A minibinder for subunit IIB of a cellobiose transporter

The target is subunit IIB of a PTS cellobiose transporter from Lactobacillales.

Target sequence: MKRALIICAGGMSSSLIAKKTTDYLQGKGKDIELDATSQSQGAKMIEKDEFDLYLVSPQTKMYFSSLEKAANKKGKPIVNIPPQAYVPIPMGIEKMAKLVENNI

Starting sequence of the 63-residue minibinder: PPPTPEDVRLFLQAFWEIYEGKPTATALAMARGIIKAVGITSPREIAFLMREFREVLRRRRAQ

Computed backbone of the complex, before any changes:
Amino acid sequence: MKRALIICAGGMSSSLIAKKTTDYLQGKGKDIELDATSQSQGAKMIEKDEFDLYLVSPQTKMYFSSLEKAANKKGKPIVNIPPQAYVPIPMGIEKMAKLVENNI
Amino acid sequence: PPPTPEDVRLFLQAFWEIYEGKPTATALAMARGIIKAVGITSPREIAFLMREFREVLRRRRAQ
């Protein structure tokens, strides 16, 4: 099981995107689970070292550099989510799933 | 594939969360860009979504 973490501003869409993307990936036979946390918890969650990929939401992009330092200390990849992958409709979920598969 | 009414609702909610803090003109310009980037190319569908999001911005900012 691989796990990816969305670091977000705390809106409802990050949890929905995490669930829909998890269902999409597992429906393709990929053993990947997404979860979401707020930006304020981001560095703490990275320090716990329970995830294989970190994904920074569009509205929290300004925190990327500090989160990247934390992820690099743990040797884990971290990427920005482009806005078109942060839309919980089928076309957006497909883009998010591709982003996860390409980086995890 | 054309968006369902539920897809439209979820799209508008996600878009509000990303751009609620931006001036109306900025939020609308970014919305048009993302609608196209996600793969919606029909001018009629784009115009419909832009009209719906403008209404969401108006309604929520009046609260």
């Amino acid at each position: 099981m691989k796990r990816a973490l969305i670091i977000c501003a705390g809106g409802m869409s990050s949890s929905l995107i995490a669930k829909k993307t998890t269902d999409y990936l597992q429906g393709k036979g990929k053993d990947i689970e997404l979860d979401a946390t707020s930006q304020s918890q981001g560095a703490k969650m990275i320090e716990k070292d329970e995830f294989d990929l970190y994904l920074v939401s569009p509205q929290t992009k300004m925190y990327f550099s500090s989160l990247e330092k934390a992820a690099n200390k743990k040797g884990k990849p971290i990427v920005n989510i482009p806005p078109q992958a942060y839309v919980p409709i089928p076309m957006g979920i497909e883009k998010m799933a591709k982003l996860v598969e390409n980086n995890i | 594939p054309p968006p369902t009414p539920e897809d439209v609702r979820l799209f508008l909610q996600a878009f509000w969360e990303i751009y609620e803090g931006k001036p109306t003109a900025t939020a609308l310009a970014m919305a048009r860009g993302i609608i196209k980037a996600v793969g919606i190319t029909s001018p009629r569908e784009i115009a419909f979504l832009m009209r719906e999001f403008r209404e969401v911005l108006r309604r929520r900012r009046a609260q």

The site on the target combines a stretch around Gly11, Met12, Ser13 and Leu16, a loop bearing Pro58 and Gln59, and a largely nonpolar segment from Pro83 to Lys95. The binder meets it with Asp7, Leu10, Phe11, Ala14, Glu17 and Ile18 from its first helix, Ile34, Ala37 and Val38 from its second, and Ile40 from the following loop.

All structures and binding changes described here are computed rather than measured. Every substitution is in the binder, and each mutant is compared with the baseline, the best design up to that point.

The Phe11Trp/Val38Gln mutant's predicted engagement with the target fades. In the starting design, Phe11 rests on the target's Val87 and Ile89, and Val38 on its Met91 and Lys95. The mutant cannot be placed reliably. Either the larger ring or the new polar amide could suit these nonpolar contacts poorly, and neither is kept.

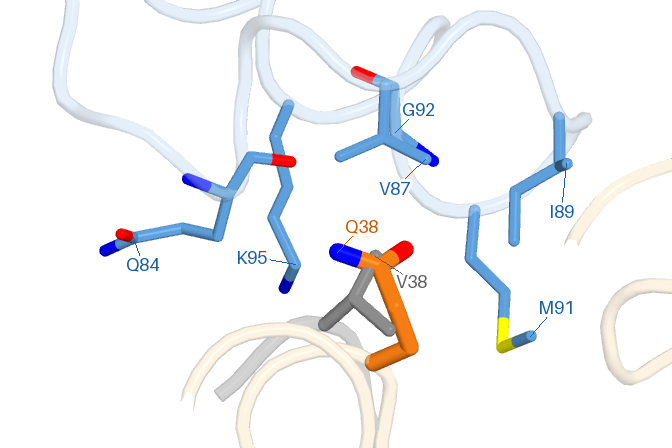
Val38Gln laid onto the baseline pose, with the old side chain gray, the new one orange and target residues, including Met91 and Lys95, blue. Here and below, any dashes link polar atoms that lie close in one sampled model; the discussion ignores those that don't recur across predictions.

For Glu17Ser, the computed verdict is an impaired binder. Glu17 lies against the target's Gly11 and Ser13, hydrogen bonding to the backbone of Met12 and Ser13 and to the Ser13 side chain. Serine is probably too short to reach these partners, and no dependable pose emerges. Glutamate stays.

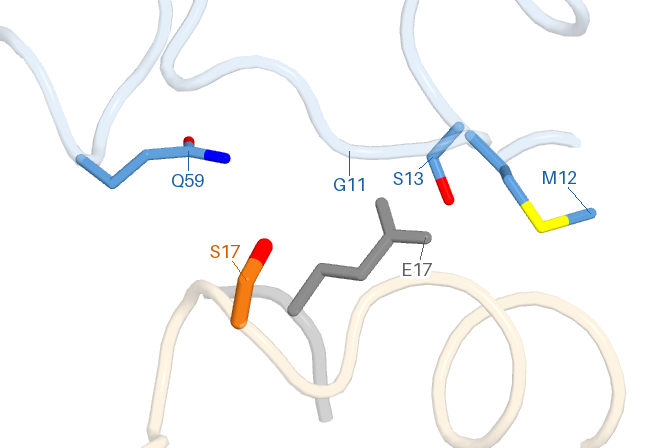
Glu17Ser laid onto the baseline pose, beside target Gly11, Met12, Ser13 and Gln59.

With Ile18Met, predicted binding improves greatly. Isoleucine in this first-helix position contacts the target's Pro58 and Tyr86, while methionine keeps both and also reaches Pro83. Its longer, flexible chain seems to fit better among these rings. The mutant becomes the baseline.

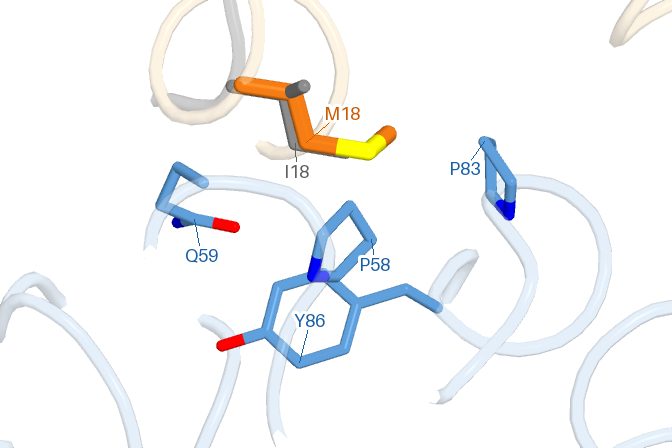
Ile18Met among target Pro58, Gln59, Pro83 and Tyr86.

Gln13Met appears highly detrimental to modelled binding. In the baseline, the binder's Gln13 leans from the first helix onto the target's Met12. Methionine might seem a natural partner, but the mutant has no trustworthy pose, and that contact does not explain the preference. Gln13 is retained.

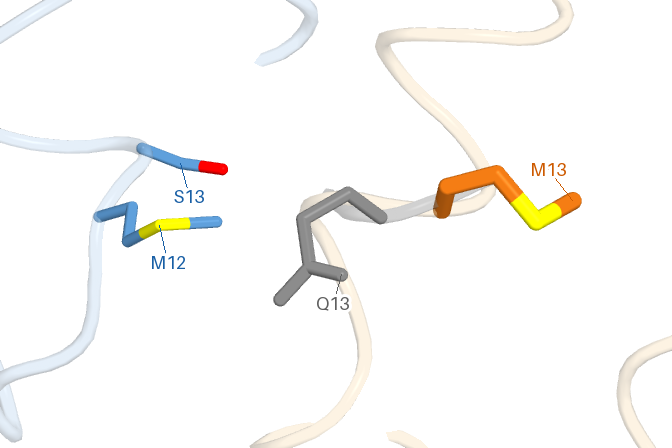
Gln13Met laid onto the baseline pose, next to target Met12 and Ser13.

When Lys22Tyr/Glu55Arg is introduced into the baseline, predicted binding declines sharply. Neither loop position 22 nor third-helix position 55 makes lasting contact with the target, before or after, so the contacts leave the loss unexplained. The pair is dropped.

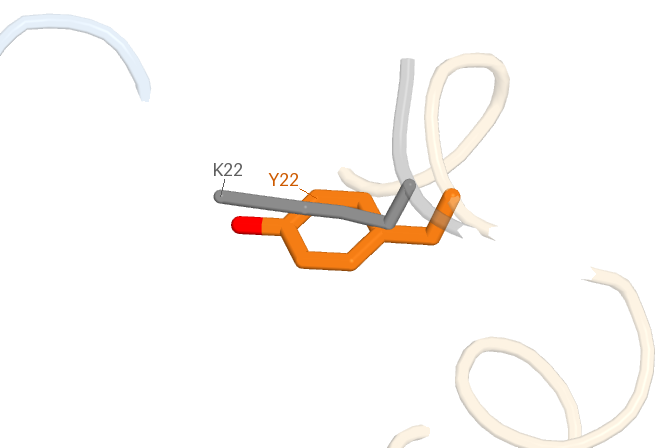
Lys22Tyr, with no target residue near enough to be drawn.

In a word, the prediction for Glu17His is worse, and by a wide margin. No reliable pose replaces the one in which glutamate bonds to the target's Met12 and Ser13. A mostly neutral imidazole probably cannot mimic a carboxylate accepting hydrogen bonds from backbone and hydroxyl together. The baseline stands.

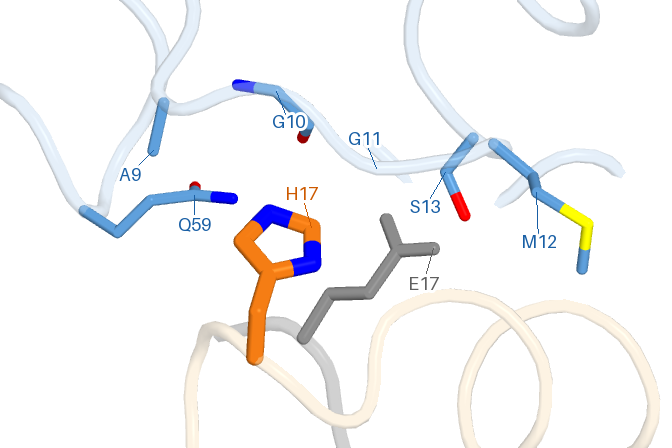
Glu17His laid onto the baseline pose, near target Ala9 through Ser13 and Gln59.

The Ile34Met mutant's engagement with the target is expected to fade markedly. Ile34, on the second helix, sits against the target's Pro83, whereas the mutant's placement is uncertain. This spot may favor a shorter, branched side chain, and methionine is not adopted here.

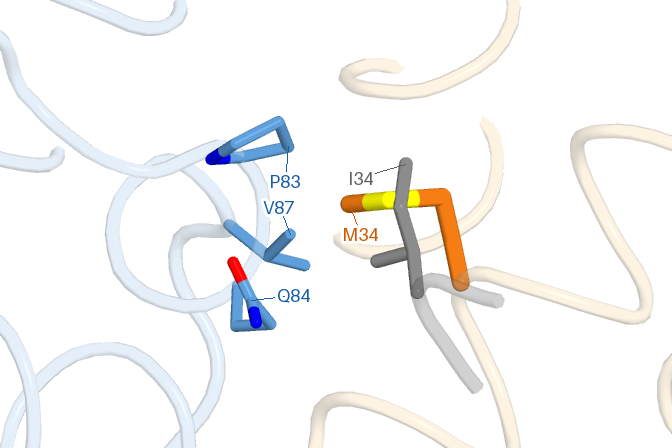
Ile34Met with target Pro83, Gln84 and Val87.

The computed verdict on Ala14Arg/Glu17Phe is a severely impaired binder. The small Ala14 lies against the target's Pro88, where arginine may be crowded, and a phenyl ring cannot reproduce Glu17's hydrogen bonds. The mutant finds no convincing pose, and the two effects cannot be separated. Both substitutions are discarded.

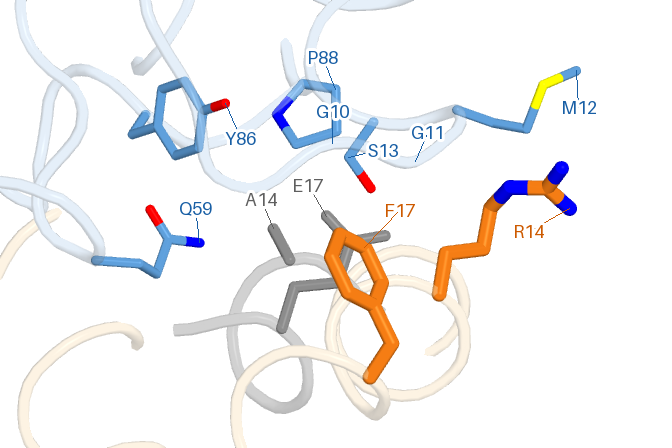
Ala14Arg/Glu17Phe with target residues including Met12, Ser13, Tyr86 and Pro88.

In the case of Glu17Asp, predicted binding suffers badly. Aspartate keeps the charge but is shorter by a methylene, and the complex is no longer well defined. Charge alone thus seems insufficient: the carboxylate probably has to reach the target's Met12 and Ser13. Glu17 remains.

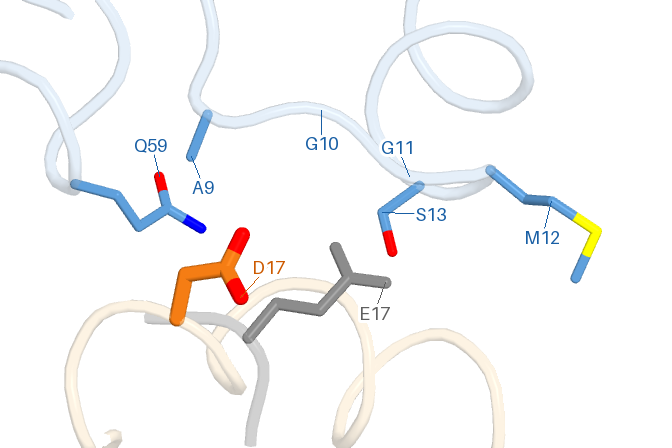
Glu17Asp beside target Ala9 through Ser13 and Gln59.

Leu10Tyr appears strongly detrimental to computed binding. The binder's Leu10 makes an aliphatic contact with the target's Leu16. A bulkier ring with a polar tip may not fit there, although the mutant's pose is too uncertain to confirm it. Leucine is kept.

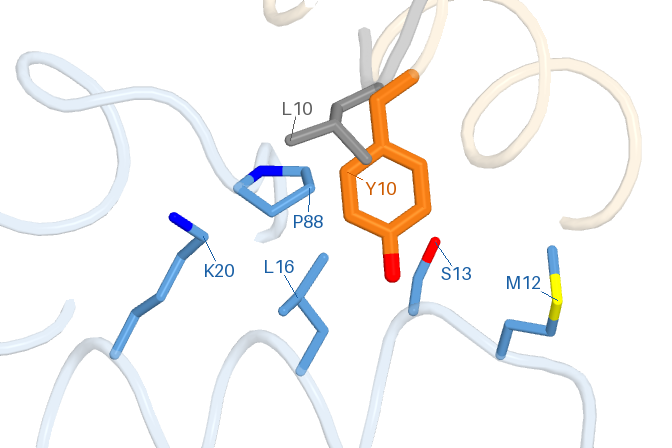
Leu10Tyr laid onto the baseline pose, near target Met12, Leu16, Lys20 and Pro88.

When Pro3Leu/Ile34Thr enters the baseline, predicted binding improves. Pro3, in the binder's opening loop, has no persistent partner, whereas leucine grazes the target's Ile89. Threonine, branched like isoleucine but smaller, preserves the contact with target Pro83, and the backbone of binder Val38 gains a hydrogen bond to target Lys95. The second helix may settle more favorably, but neither substitution can be credited alone. Both are carried forward with Met18.

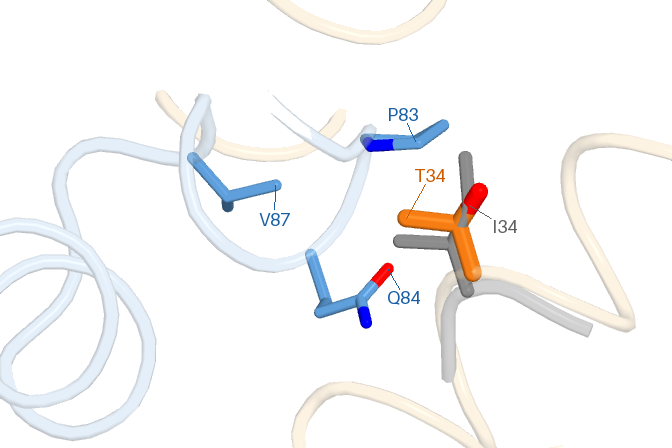
Ile34Thr with target Pro83, Gln84 and Val87.

Summed up in a word, Lys22Asp is predicted to be worse. Neither side chain engages the target steadily from this loop. Elsewhere, the binder's Ala14 gains contact with target Val87, and its Val38 with Val87 and Ile89, but the hydrogen bond to target Lys95 disappears. The charge reversal presumably acts indirectly and is not kept.

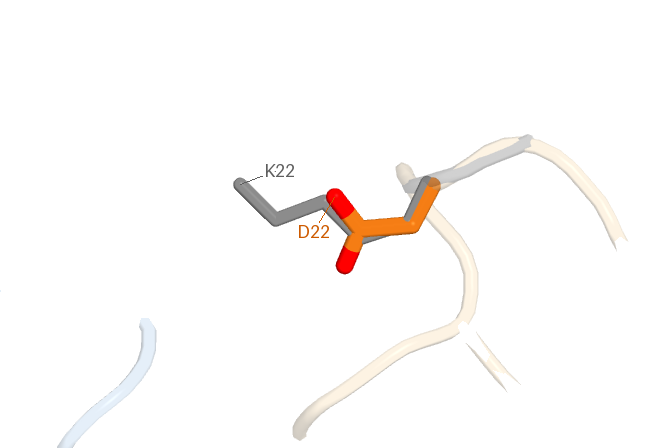
Lys22Asp, with no target residue close enough to show.

The Glu17Tyr mutant's modelled engagement with the target weakens. Tyrosine trades glutamate's hydrogen bonds for bonds to the backbone of the target's Ala9 and Gly10, and lies against its Ser13, Gln59 and Tyr86. Binder Ala14 meets target Val87, while binder Leu10 leaves target Leu16. The new arrangement apparently fails to repay what is lost, so glutamate stays.

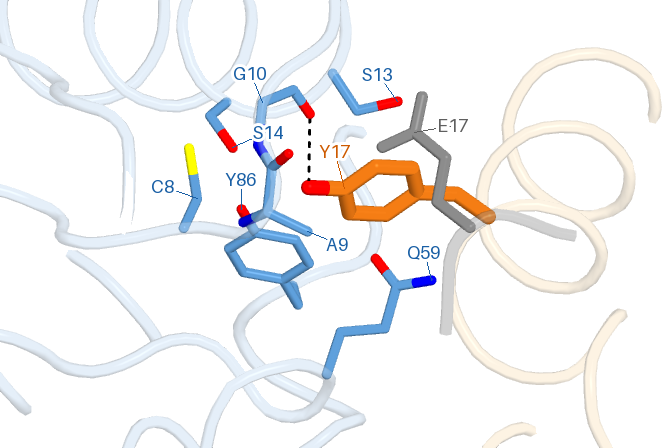
Glu17Tyr among target residues including Ala9, Gly10, Ser13, Gln59 and Tyr86.

For Ala37Asn/Val38Ser, the predicted verdict is a roughly equivalent binder. Asparagine keeps alanine's contact with the target's Gln84. Serine only brushes the target's Gln84, Met91 and Lys95, giving up valine's packing and backbone hydrogen bond. Binder Leu10 exchanges target Leu16 for Ile89, and binder Ala14 gains target Val87, perhaps in compensation. The baseline is unchanged.

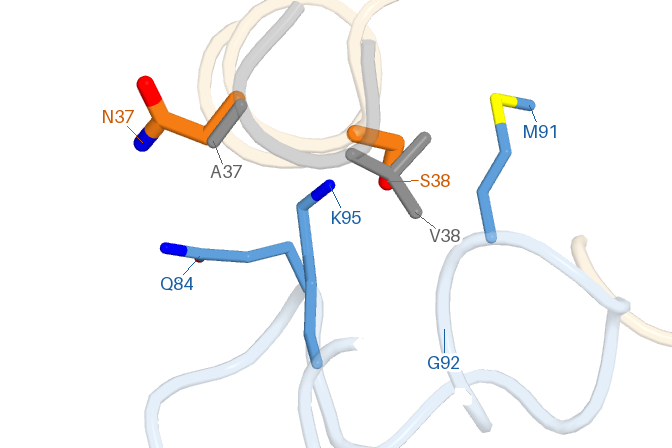
Ala37Asn/Val38Ser with target Gln84, Met91, Gly92 and Lys95.

As for Phe11Asp/Ala14Ser, computed binding suffers heavily. In the baseline, Phe11 covers the target's Val87 and Ile89, and Ala14 lightly skirts its Ser13 and Tyr86 through Pro88. The mutant lacks a credible pose. Burying a charge and a hydroxyl on this mostly nonpolar surface is probably costly, though their shares are unknown. Neither is retained.

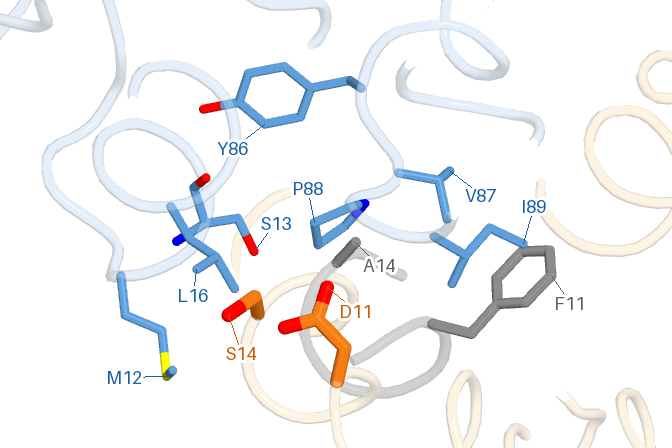
Phe11Asp/Ala14Ser laid onto the baseline pose, near target Ser13 and Tyr86 through Ile89.

Gly39Tyr appears very detrimental to predicted binding. Tyrosine turns this loop's glancing contact with the target's Met91 into full packing, and the binder gains contacts with target Val87 and Ile89. However, its contact with target Leu16 and hydrogen bond to Lys95 are lost. Glycine may allow a backbone turn that tyrosine strains, and it remains in place.

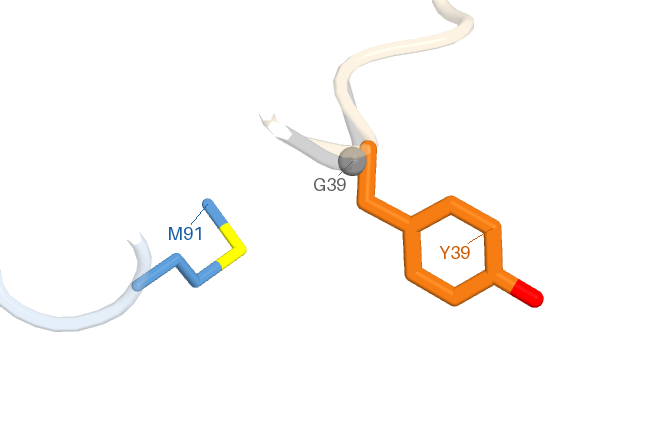
Gly39Tyr beside target Met91.

When Val38Phe is introduced, modelled binding holds about steady. The residue keeps valine's contacts with the target's Gln84 and Met91 and its backbone bond to Lys95, while spreading over Val87, Ile89, Gly92 and Lys95. The binder's Leu10 and Ala14 also gain contacts, but its Ile40 loses target Met91. Broader contact brings no clear advantage, so valine stays.

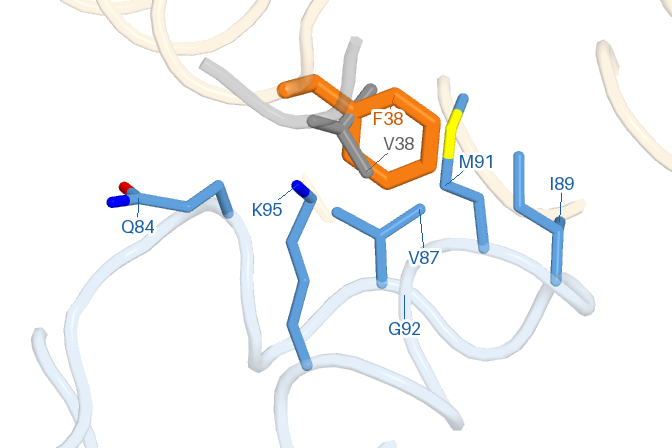
Val38Phe among target Gln84, Val87, Ile89, Met91, Gly92 and Lys95.

The one-word prediction for Phe11Ile is better. Isoleucine rests on the same target residues as phenylalanine, Val87 and Ile89, while binder Ile40 parts from target Met91. These contacts do not account for the gain, though a compact aliphatic chain may nest better against branched partners. Ile11 joins the baseline.

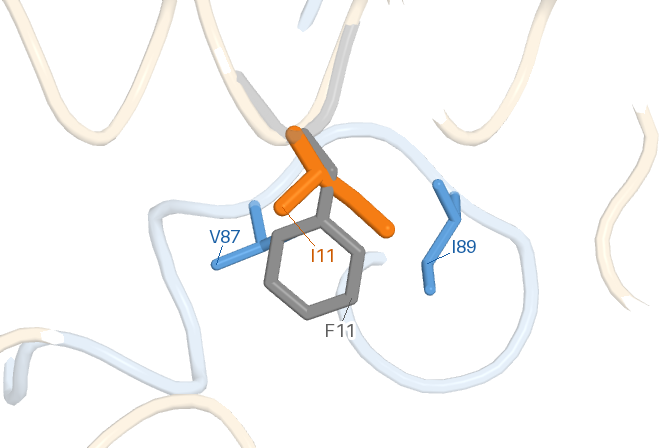
Phe11Ile with target Val87 and Ile89.

The Val38Leu mutant's engagement with the target is expected to remain about steady. Leucine preserves valine's interactions and adds the target's Val87 and Ile89. The binder's Leu10, Ala14 and Ile40 gain contacts with target Ile89, Val87 and Met91, respectively. Extra packing again seems to add little, and the substitution is not taken up.

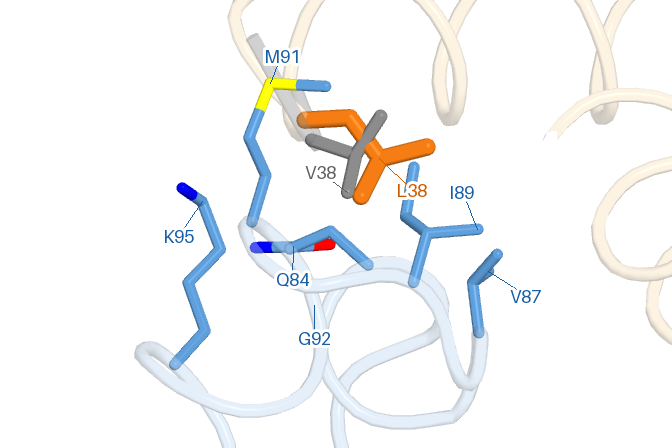
Val38Leu among target Gln84, Val87, Ile89, Met91, Gly92 and Lys95.

The best design overall is Pro3Leu/Phe11Ile/Ile18Met/Ile34Thr. Its interface is modelled with confidence, and its predicted binding is far better than that of the starting design.

Final sequence: PPLTPEDVRLILQAFWEMYEGKPTATALAMARGTIKAVGITSPREIAFLMREFREVLRRRRAQ

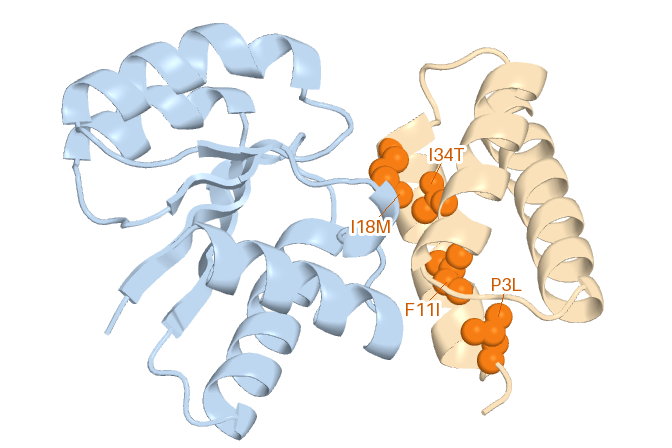
The final complex, with the target pale blue, the binder pale orange and side chains that differ from the start as orange spheres.

Against this target, the predictions favor a precise polar anchor beside well-fitted nonpolar side chains. The anchor is the binder's Glu17, bonded to the target's Met12 and Ser13, and serine, aspartate, histidine and tyrosine all do worse there. At binder position 18, methionine is favored for spanning the target's Pro58, Pro83 and Tyr86. Position 11 does best with isoleucine against target Val87 and Ile89, and position 10 prefers leucine to tyrosine against target Leu16.

On the binder's second helix, the predictions favor a compact, branched residue such as threonine or isoleucine at position 34, facing target Pro83. Position 38 accepts valine, leucine or phenylalanine about equally, with a backbone hydrogen bond to target Lys95. They argue against methionine at binder positions 13 and 34, tyrosine at 39 and aspartate at 22. Keeping the binder's Ala14 and avoiding charge at position 11 also seem prudent, although that evidence comes only from paired substitutions.